Scientist: The target is the PoNi C-terminal domain-containing protein from Curtobacterium.

Target sequence: MQPRDRRVSAAYWDDALRILSRNVEQFRPFSHAFRSDDVRAGIMRTTTNFNSALSLSGARYSAGVPVAALAVDVESVVTVWETWNRYAAVPDAGFPLDPLEFDNKSTYYNALWLASVARCVGVESVLMDRLVEVVAAAGGADPVLGVLLGIEPVRDSVWHKRPFQNLLTAAVGEPARAEAALLRYVQSWEKNISFIWWAPALQAVQGDRFAKYFGYWAWEAAGLVVARGLDDTALRSSPYYPVDLCVVP

Starting minibinder: MSEKKKEELLKELEKKLKKISKELLKNIKIDVYIAPHIFGGIALDLSEENGNILTMEEMDKVILKMGEEFQPKYKKVKKKAKKKGGKK

Predicted structure:
Amino acid sequence: MQPRDRRVSAAYWDDALRILSRNVEQFRPFSHAFRSDDVRAGIMRTTTNFNSALSLSGARYSAGVPVAALAVDVESVVTVWETWNRYAAVPDAGFPLDPLEFDNKSTYYNALWLASVARCVGVESVLMDRLVEVVAAAGGADPVLGVLLGIEPVRDSVWHKRPFQNLLTAAVGEPARAEAALLRYVQSWEKNISFIWWAPALQAVQGDRFAKYFGYWAWEAAGLVVARGLDDTALRSSPYYPVDLCVVP
Amino acid sequence: MSEKKKEELLKELEKKLKKISKELLKNIKIDVYIAPHIFGGIALDLSEENGNILTMEEMDKVILKMGEEFQPKYKKVKKKAKKKGGKK
């Protein structure tokens, strides 16, 4: 298996997959099914595994896992999202959990990520419907999520103009204008996502041991390319463009 | 002897979680929901480095204790940042 991300060693990716899979599996009994018998542990394990499951999906792409296999990762994260919402709805749990809502930029970005991968790999309609439901619960699709999910948006504007205004142009603009906006977005990608907790993760890598870096990929650019059939020639030279997602059989 | 080693590892885990909690509270850009991700990862790493002698239940007691100490402090910091950064 040849890594798609060569910023770190192949041994790093082996360790990343081992550790992230360990984390997801250790907490699965709480994060992938609601446990009414221990809500406090459920909250802690589900919030842990939400980030672990997302990171695992990114690391698997980075490590060179076939893109069709990423449907499993989409389902895993959607399941944890659904379980999170179940725990967040428990009154007086003694350890309150905020629901996942798009007023939070990171939550919105995670939805862009999931919707883009789901679109690119062509997940089954049942899983897409589940993803649509968690998006609805989080505040509903803007035009960008609407294009990615194949649904009507509930608003005319993108949830967060900074930094995602160019994604709106890419979602609704004429093809040439959309392609130009998407190129500008990808060219500034690291700056655009610098607000996210994992943005500096590459800086912590010191060798072959996993250090939370799972790859830097503009999933949302690939999602919009696939959903709209845009010309991605100018994007393919970018180190942030997940080109293999755009060659779906 | 194994019980003494477990007790020492659980104390070390608590120390590591207290340290990272202080660092997280200094950086208001970090979302509250990422703290459990970091706590769980630190606990699993420490256990693995020491032969996986800690059970999930044993680690959870420390993680939940630190989460209970962290959450009110984070809410206070988040409330100040929201008030300073905007009225909406």

All structures and effects on binding here are computed, not measured.

What happens with K29F and G67A in the binder?

Colleague: This candidate is predicted to bind better and becomes the parent sequence. In helix 3, Ala67 rests against the target's Phe95, which glycine only grazed. Phe29, in a loop, brushes the target's Phe195 just as lysine did. The added methyl group is a plausible cause, but neither replacement is tested alone.

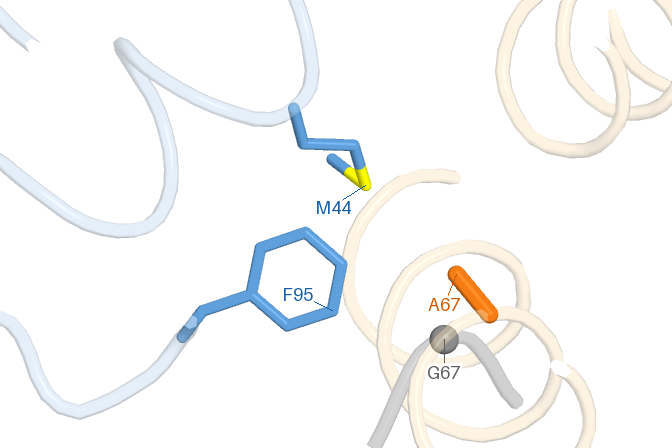
G67A near the target's Met44 and Phe95, with the old side chain gray, the new one orange and target residues blue. Here and below, any dashes link polar atoms that lie close in one sampled model; a bond that most other predictions lack is treated as absent in the text.

Scientist: What about N27Q with L44Y?

Colleague: The pair scores below the parent sequence, which stays. Leu44, in helix 2, lay against the target's Asn23, Gln26 and Phe27, while the binder's loop residue Asn27 hardly reached the target's Phe210. Tyrosine may be too bulky, but the candidate has no reliable pose to inspect.

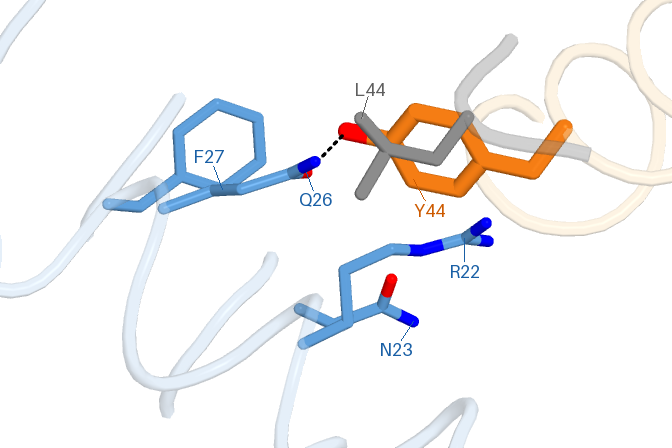
L44Y beside the target's Arg22, Asn23, Gln26 and Phe27.

Scientist: And L64D, in helix 3?

Colleague: It is predicted to bind far worse and is dropped. Leucine leaned on the target's Arg40 and Met44; with aspartate, the model cannot place the binder confidently. A charge against methionine probably costs more than the nearby arginine repays.

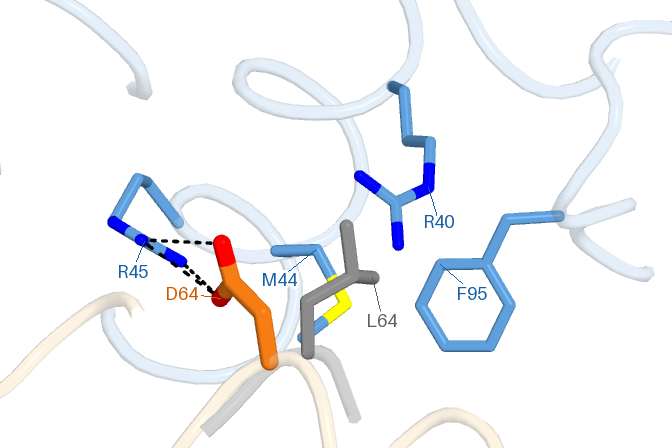
L64D with the target's Arg40, Met44, Arg45 and Phe95.

Scientist: How do F29D and L44F fare?

Colleague: The modelled interface deteriorates, so neither is kept. Asp29 loses the light touch on the target's Phe195. Phe44 still meets the target's Asn23 and Phe27 but misses Gln26, so a rigid ring may fit less well than leucine. Either replacement could be responsible.

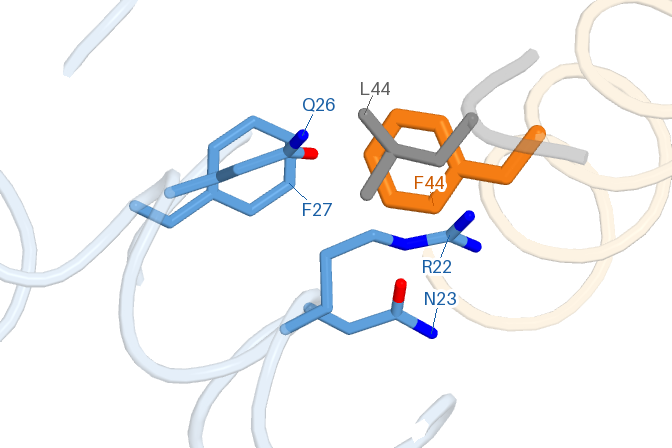
L44F among the target's Arg22, Asn23, Gln26 and Phe27.

Scientist: What does H37L do?

Colleague: It is expected to hurt greatly and is discarded. From helix 2, His37 hydrogen-bonded to the target's Ser52 and Thr48 backbone while nestling against Asn51, Ser52 and Trp197. Leucine's side chain cannot form such bonds, which may explain why no dependable pose emerges.

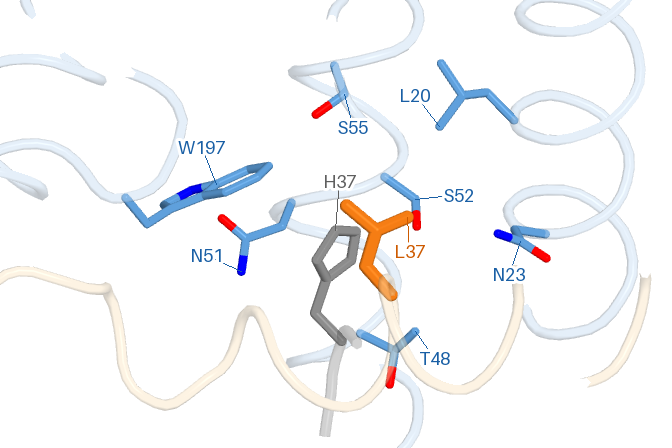
H37L near the target's Thr48, Asn51, Ser52 and Trp197.

Scientist: And its neighbor, with P36M?

Colleague: This candidate is predicted to bind far better and becomes the parent sequence. Met36 keeps proline's backbone hydrogen bond to the target's Thr48 and adds contact with Met44 and Phe95. The long, flexible side chain seems to fill a hydrophobic patch, and removing proline may steady helix 2. Elsewhere, the binder's Phe29 settles onto the target's Phe195, though contacts with Phe210 and the one from the binder's Gln71 to Phe95 disappear.

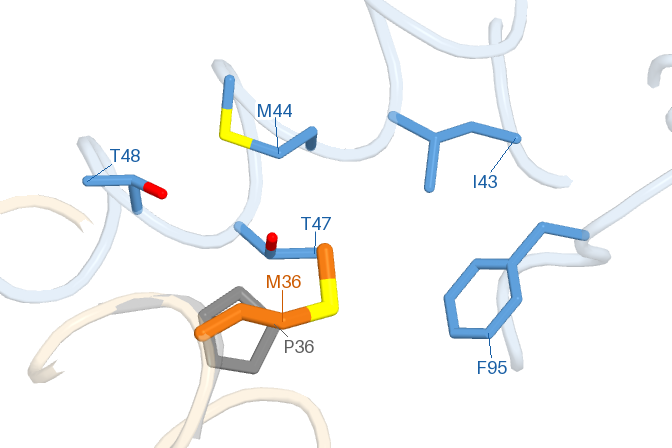
P36M with the target's Met44, Thr47, Thr48 and Phe95.

Scientist: What comes of E48Y?

Colleague: It is expected to reduce affinity, so glutamate stays. Glu48, in helix 2, formed salt bridges with the target's Arg18 and Arg22, whereas tyrosine merely lies against Arg22. The binder's His37 also loses its bond to Ser52. These arginines appear to favor a negative partner.

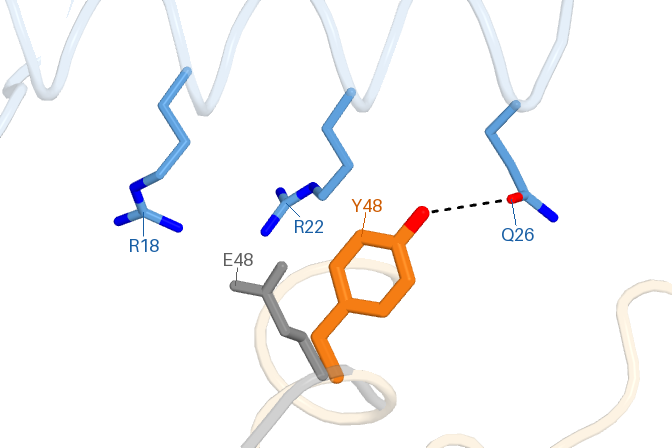
E48Y facing the target's Arg18, Arg22 and Gln26.

Scientist: How about K16E with E68D?

Colleague: The candidate scores about level with the parent sequence and is not adopted. In helix 3, the shorter Asp68 retains the salt bridge to the target's Arg40 but gives up contact with Phe95. In helix 1, Glu16 skims the target's Arg209, where lysine had no lasting partner. Binder contacts with Phe210 return, so small changes may cancel.

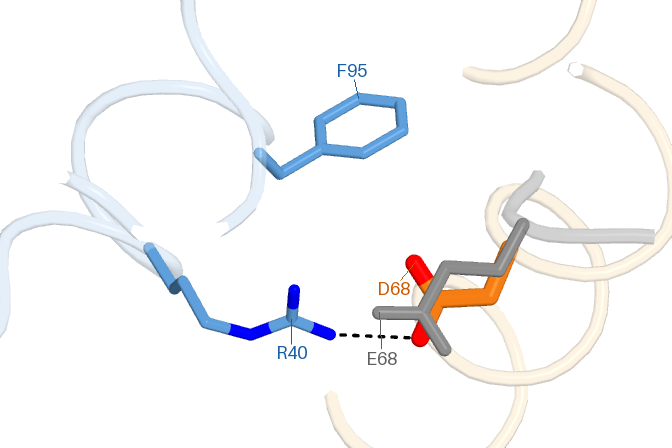
E68D beside the target's Arg40 and Phe95.

Scientist: And I34L with D60P?

Colleague: The modelled interface deteriorates sharply, and both are dropped. Ile34, in helix 2, sat against the target's Trp197, while Asp60 touched Met44 and paired with Arg45. No trustworthy pose remains. Proline removes that charge and could distort helix 3, though the leucine may contribute too.

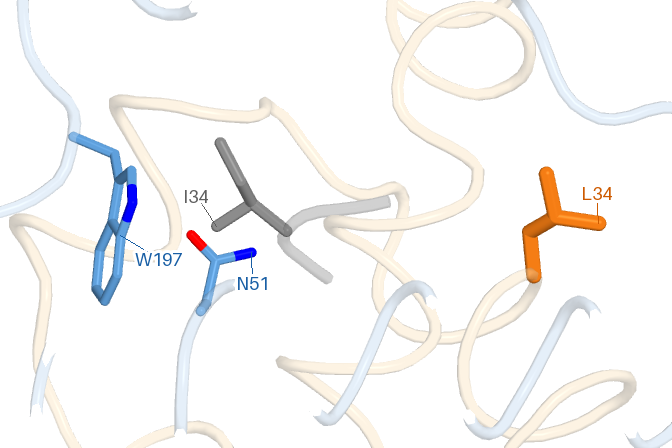
I34L, laid onto the earlier design's pose, near the target's Asn51 and Trp197.

Scientist: What is the result of M66Q and A67S?

Colleague: They score far below the parent sequence and are left out. Ser67 touches the target's Phe95 as alanine did, and neither residue at binder position 66 holds a target contact, so local contacts explain little. Farther away, the binder's Tyr33 loses packing with Asp98, and His37 its bond to Ser52. The more polar pair may unsettle helix 3.

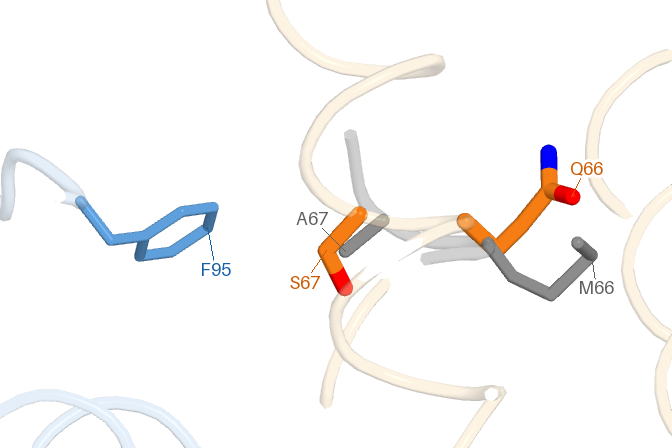
A67S and M66Q with the target's Phe95.

Scientist: What about Y33W with E48Q?

Colleague: This pair is predicted to bind far worse and is rejected. Tyr33, in helix 2, contacted the target's Thr47, Trp84, Leu97 and Asp98, hydrogen-bonding to Asp98's backbone and side chain. Tryptophan, lacking the hydroxyl, keeps only Thr47 and Trp84. Neutral Gln48 forfeits both salt bridges, and the binder's Leu44 leaves Gln26 and Phe27. Both replacements may contribute.

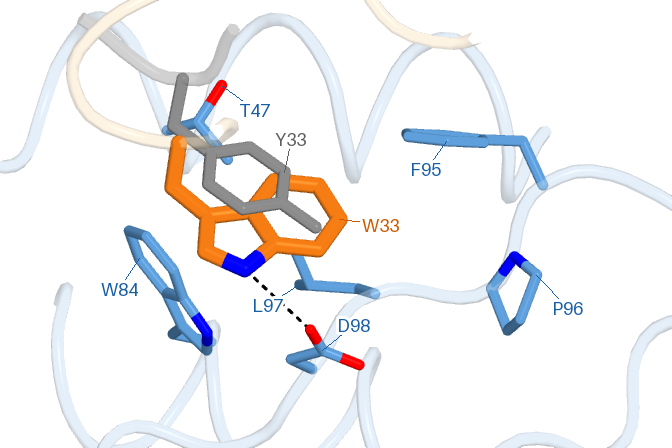
Y33W among the target's Thr47, Trp84, Leu97 and Asp98.

Scientist: How does L64A compare?

Colleague: Predicted binding is essentially unchanged, so leucine stays. Alanine still reaches the target's Met44, although the binder's Asp60 no longer does. Bulk seems dispensable here, suggesting that aspartate's problem is its chemistry more than its size.

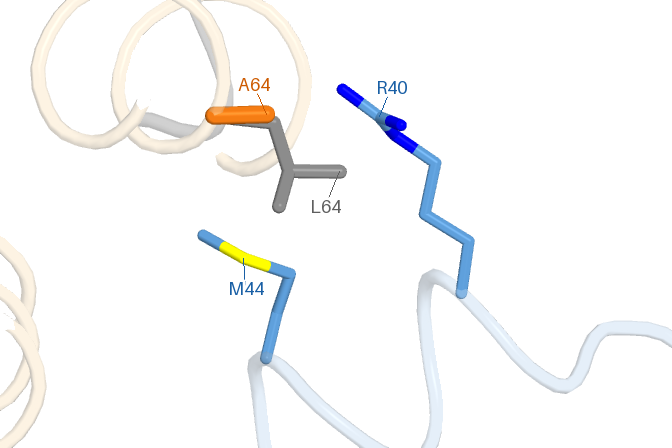
L64A next to the target's Arg40 and Met44.

Scientist: And I34V?

Colleague: It scores about the same and is not carried forward. Valine, branched like isoleucine but one carbon smaller, preserves the contact with the target's Trp197, apparently well enough.

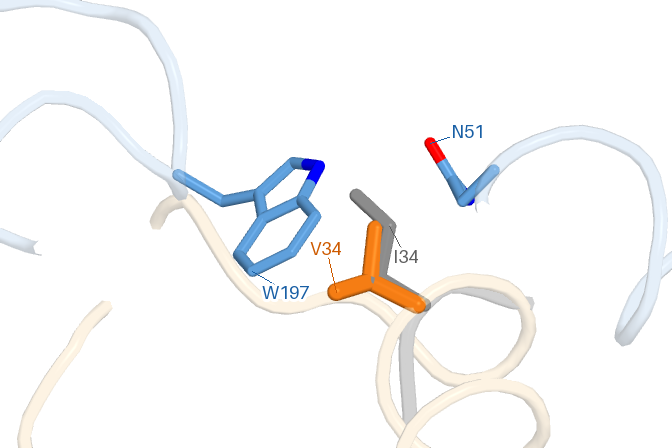
I34V by the target's Asn51 and Trp197.

Scientist: What does L64M give?

Colleague: The modelled interface holds steady, as does the parent sequence. Methionine reaches the target's Arg40 and Phe95 as well as Met44, yet the extra contact brings no predicted benefit.

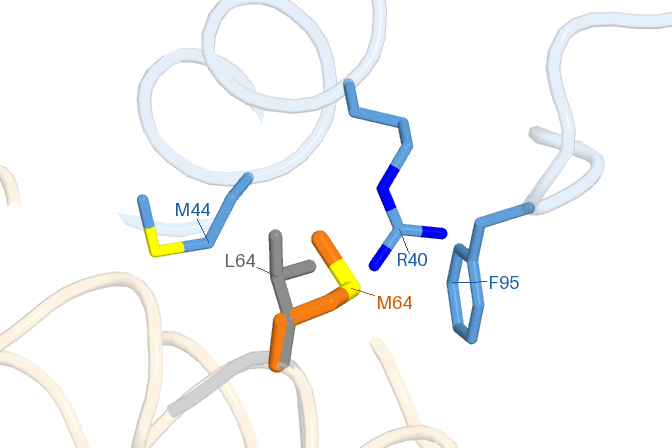
L64M with the target's Arg40, Met44 and Phe95.

Scientist: What happens with L44K and E48L?

Colleague: They are expected to reduce affinity greatly and are discarded. Lys44 hydrogen-bonds to the target's Asn23 but abandons Gln26 and Phe27, while Leu48 loses hold of Arg18 and Arg22. The binder shifts, making new contacts elsewhere but breaking its Asp45 bridge to Arg22 and its His37 bond to Ser52. Trading an acid for a base near arginines is probably unfavorable.

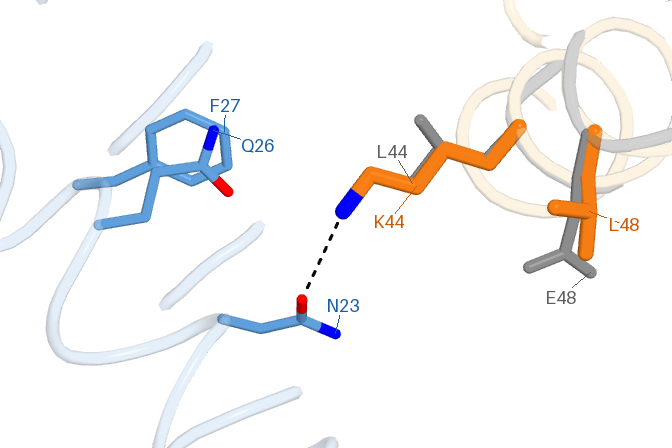
L44K and E48L, with the old binder laid onto the new pose, near the target's Asn23, Gln26 and Phe27.

Scientist: And D60E with K88R?

Colleague: The modelled interface improves, making this the parent sequence. Glu60 keeps the salt bridge to the target's Arg45 and the contact with Met44, and also reaches Ala41. The binder's terminal residue 88 has no stable target contact either way. Glutamate's length and helix preference are the likelier explanation, though it is not tested alone.

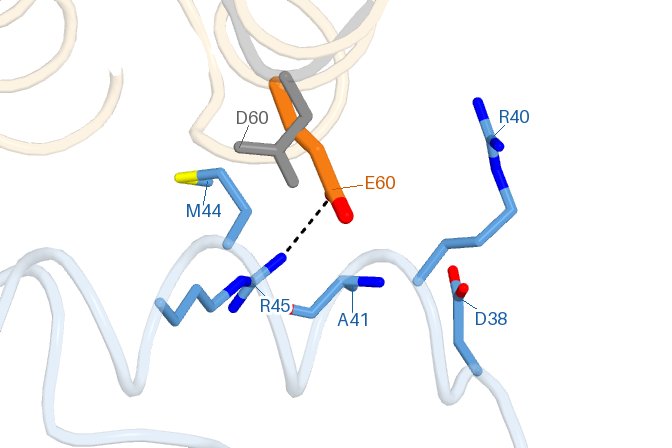
D60E near the target's Ala41, Met44 and Arg45.

Scientist: What about G41E, in helix 2?

Colleague: Predicted affinity stays about the same, so glycine remains. It only grazed the target's Arg22 and Asn23, whereas glutamate hydrogen-bonds to Asn23 and pairs with Lys212. The cost of stripping water from these groups may offset the new bonds.

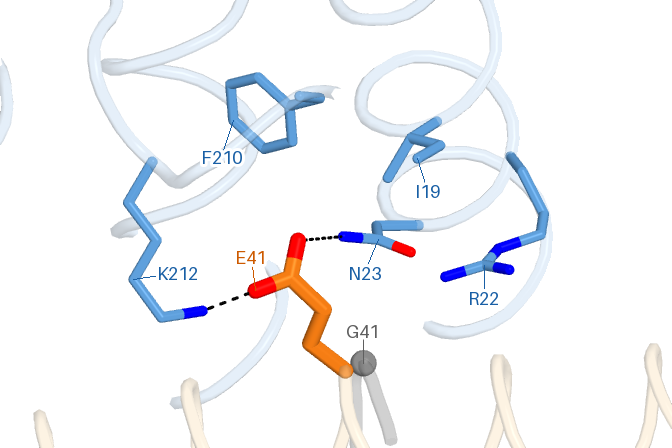
G41E with the target's Arg22, Asn23 and Lys212.

Scientist: Which design is best overall?

Colleague: The one carrying K29F, P36M, D60E, G67A and K88R. It is predicted to bind far better than the start, with a confidently modelled interface.

Its sequence is: MSEKKKEELLKELEKKLKKISKELLKNIFIDVYIAMHIFGGIALDLSEENGNILTMEEMEKVILKMAEEFQPKYKKVKKKAKKKGGKR

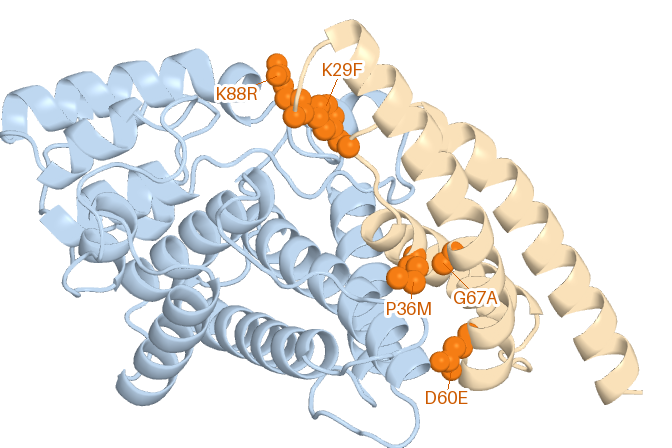
The final complex, with the target pale blue, the binder pale orange and side chains that differ from the start as orange spheres.

Scientist: So what does this target want from a binder?

Colleague: The predictions favor nonpolar packing and hydrogen bonds, flanked by acids. Binder Met36, the clearest single gain, covers the target's Met44 and Phe95, and Ala67 also meets Phe95. His37 supplies bonds to Thr48 and Ser52, and Tyr33 to Asp98. Isoleucine or valine at binder position 34 suits Trp197, while Leu44 fits against Phe27. Position 64 accepts alanine, leucine or methionine. Binder Asp45 and Glu48 pair with the target's Arg22, Glu48 also with Arg18, Glu60 with Arg45, and Glu68 with Arg40.

The predictions disfavor aspartate at 64, leucine at 37 and losing the acid at 48. On evidence from paired replacements only, they also argue against aromatics or lysine at 44, tryptophan at 33, proline at 60 and polar residues at 66 and 67.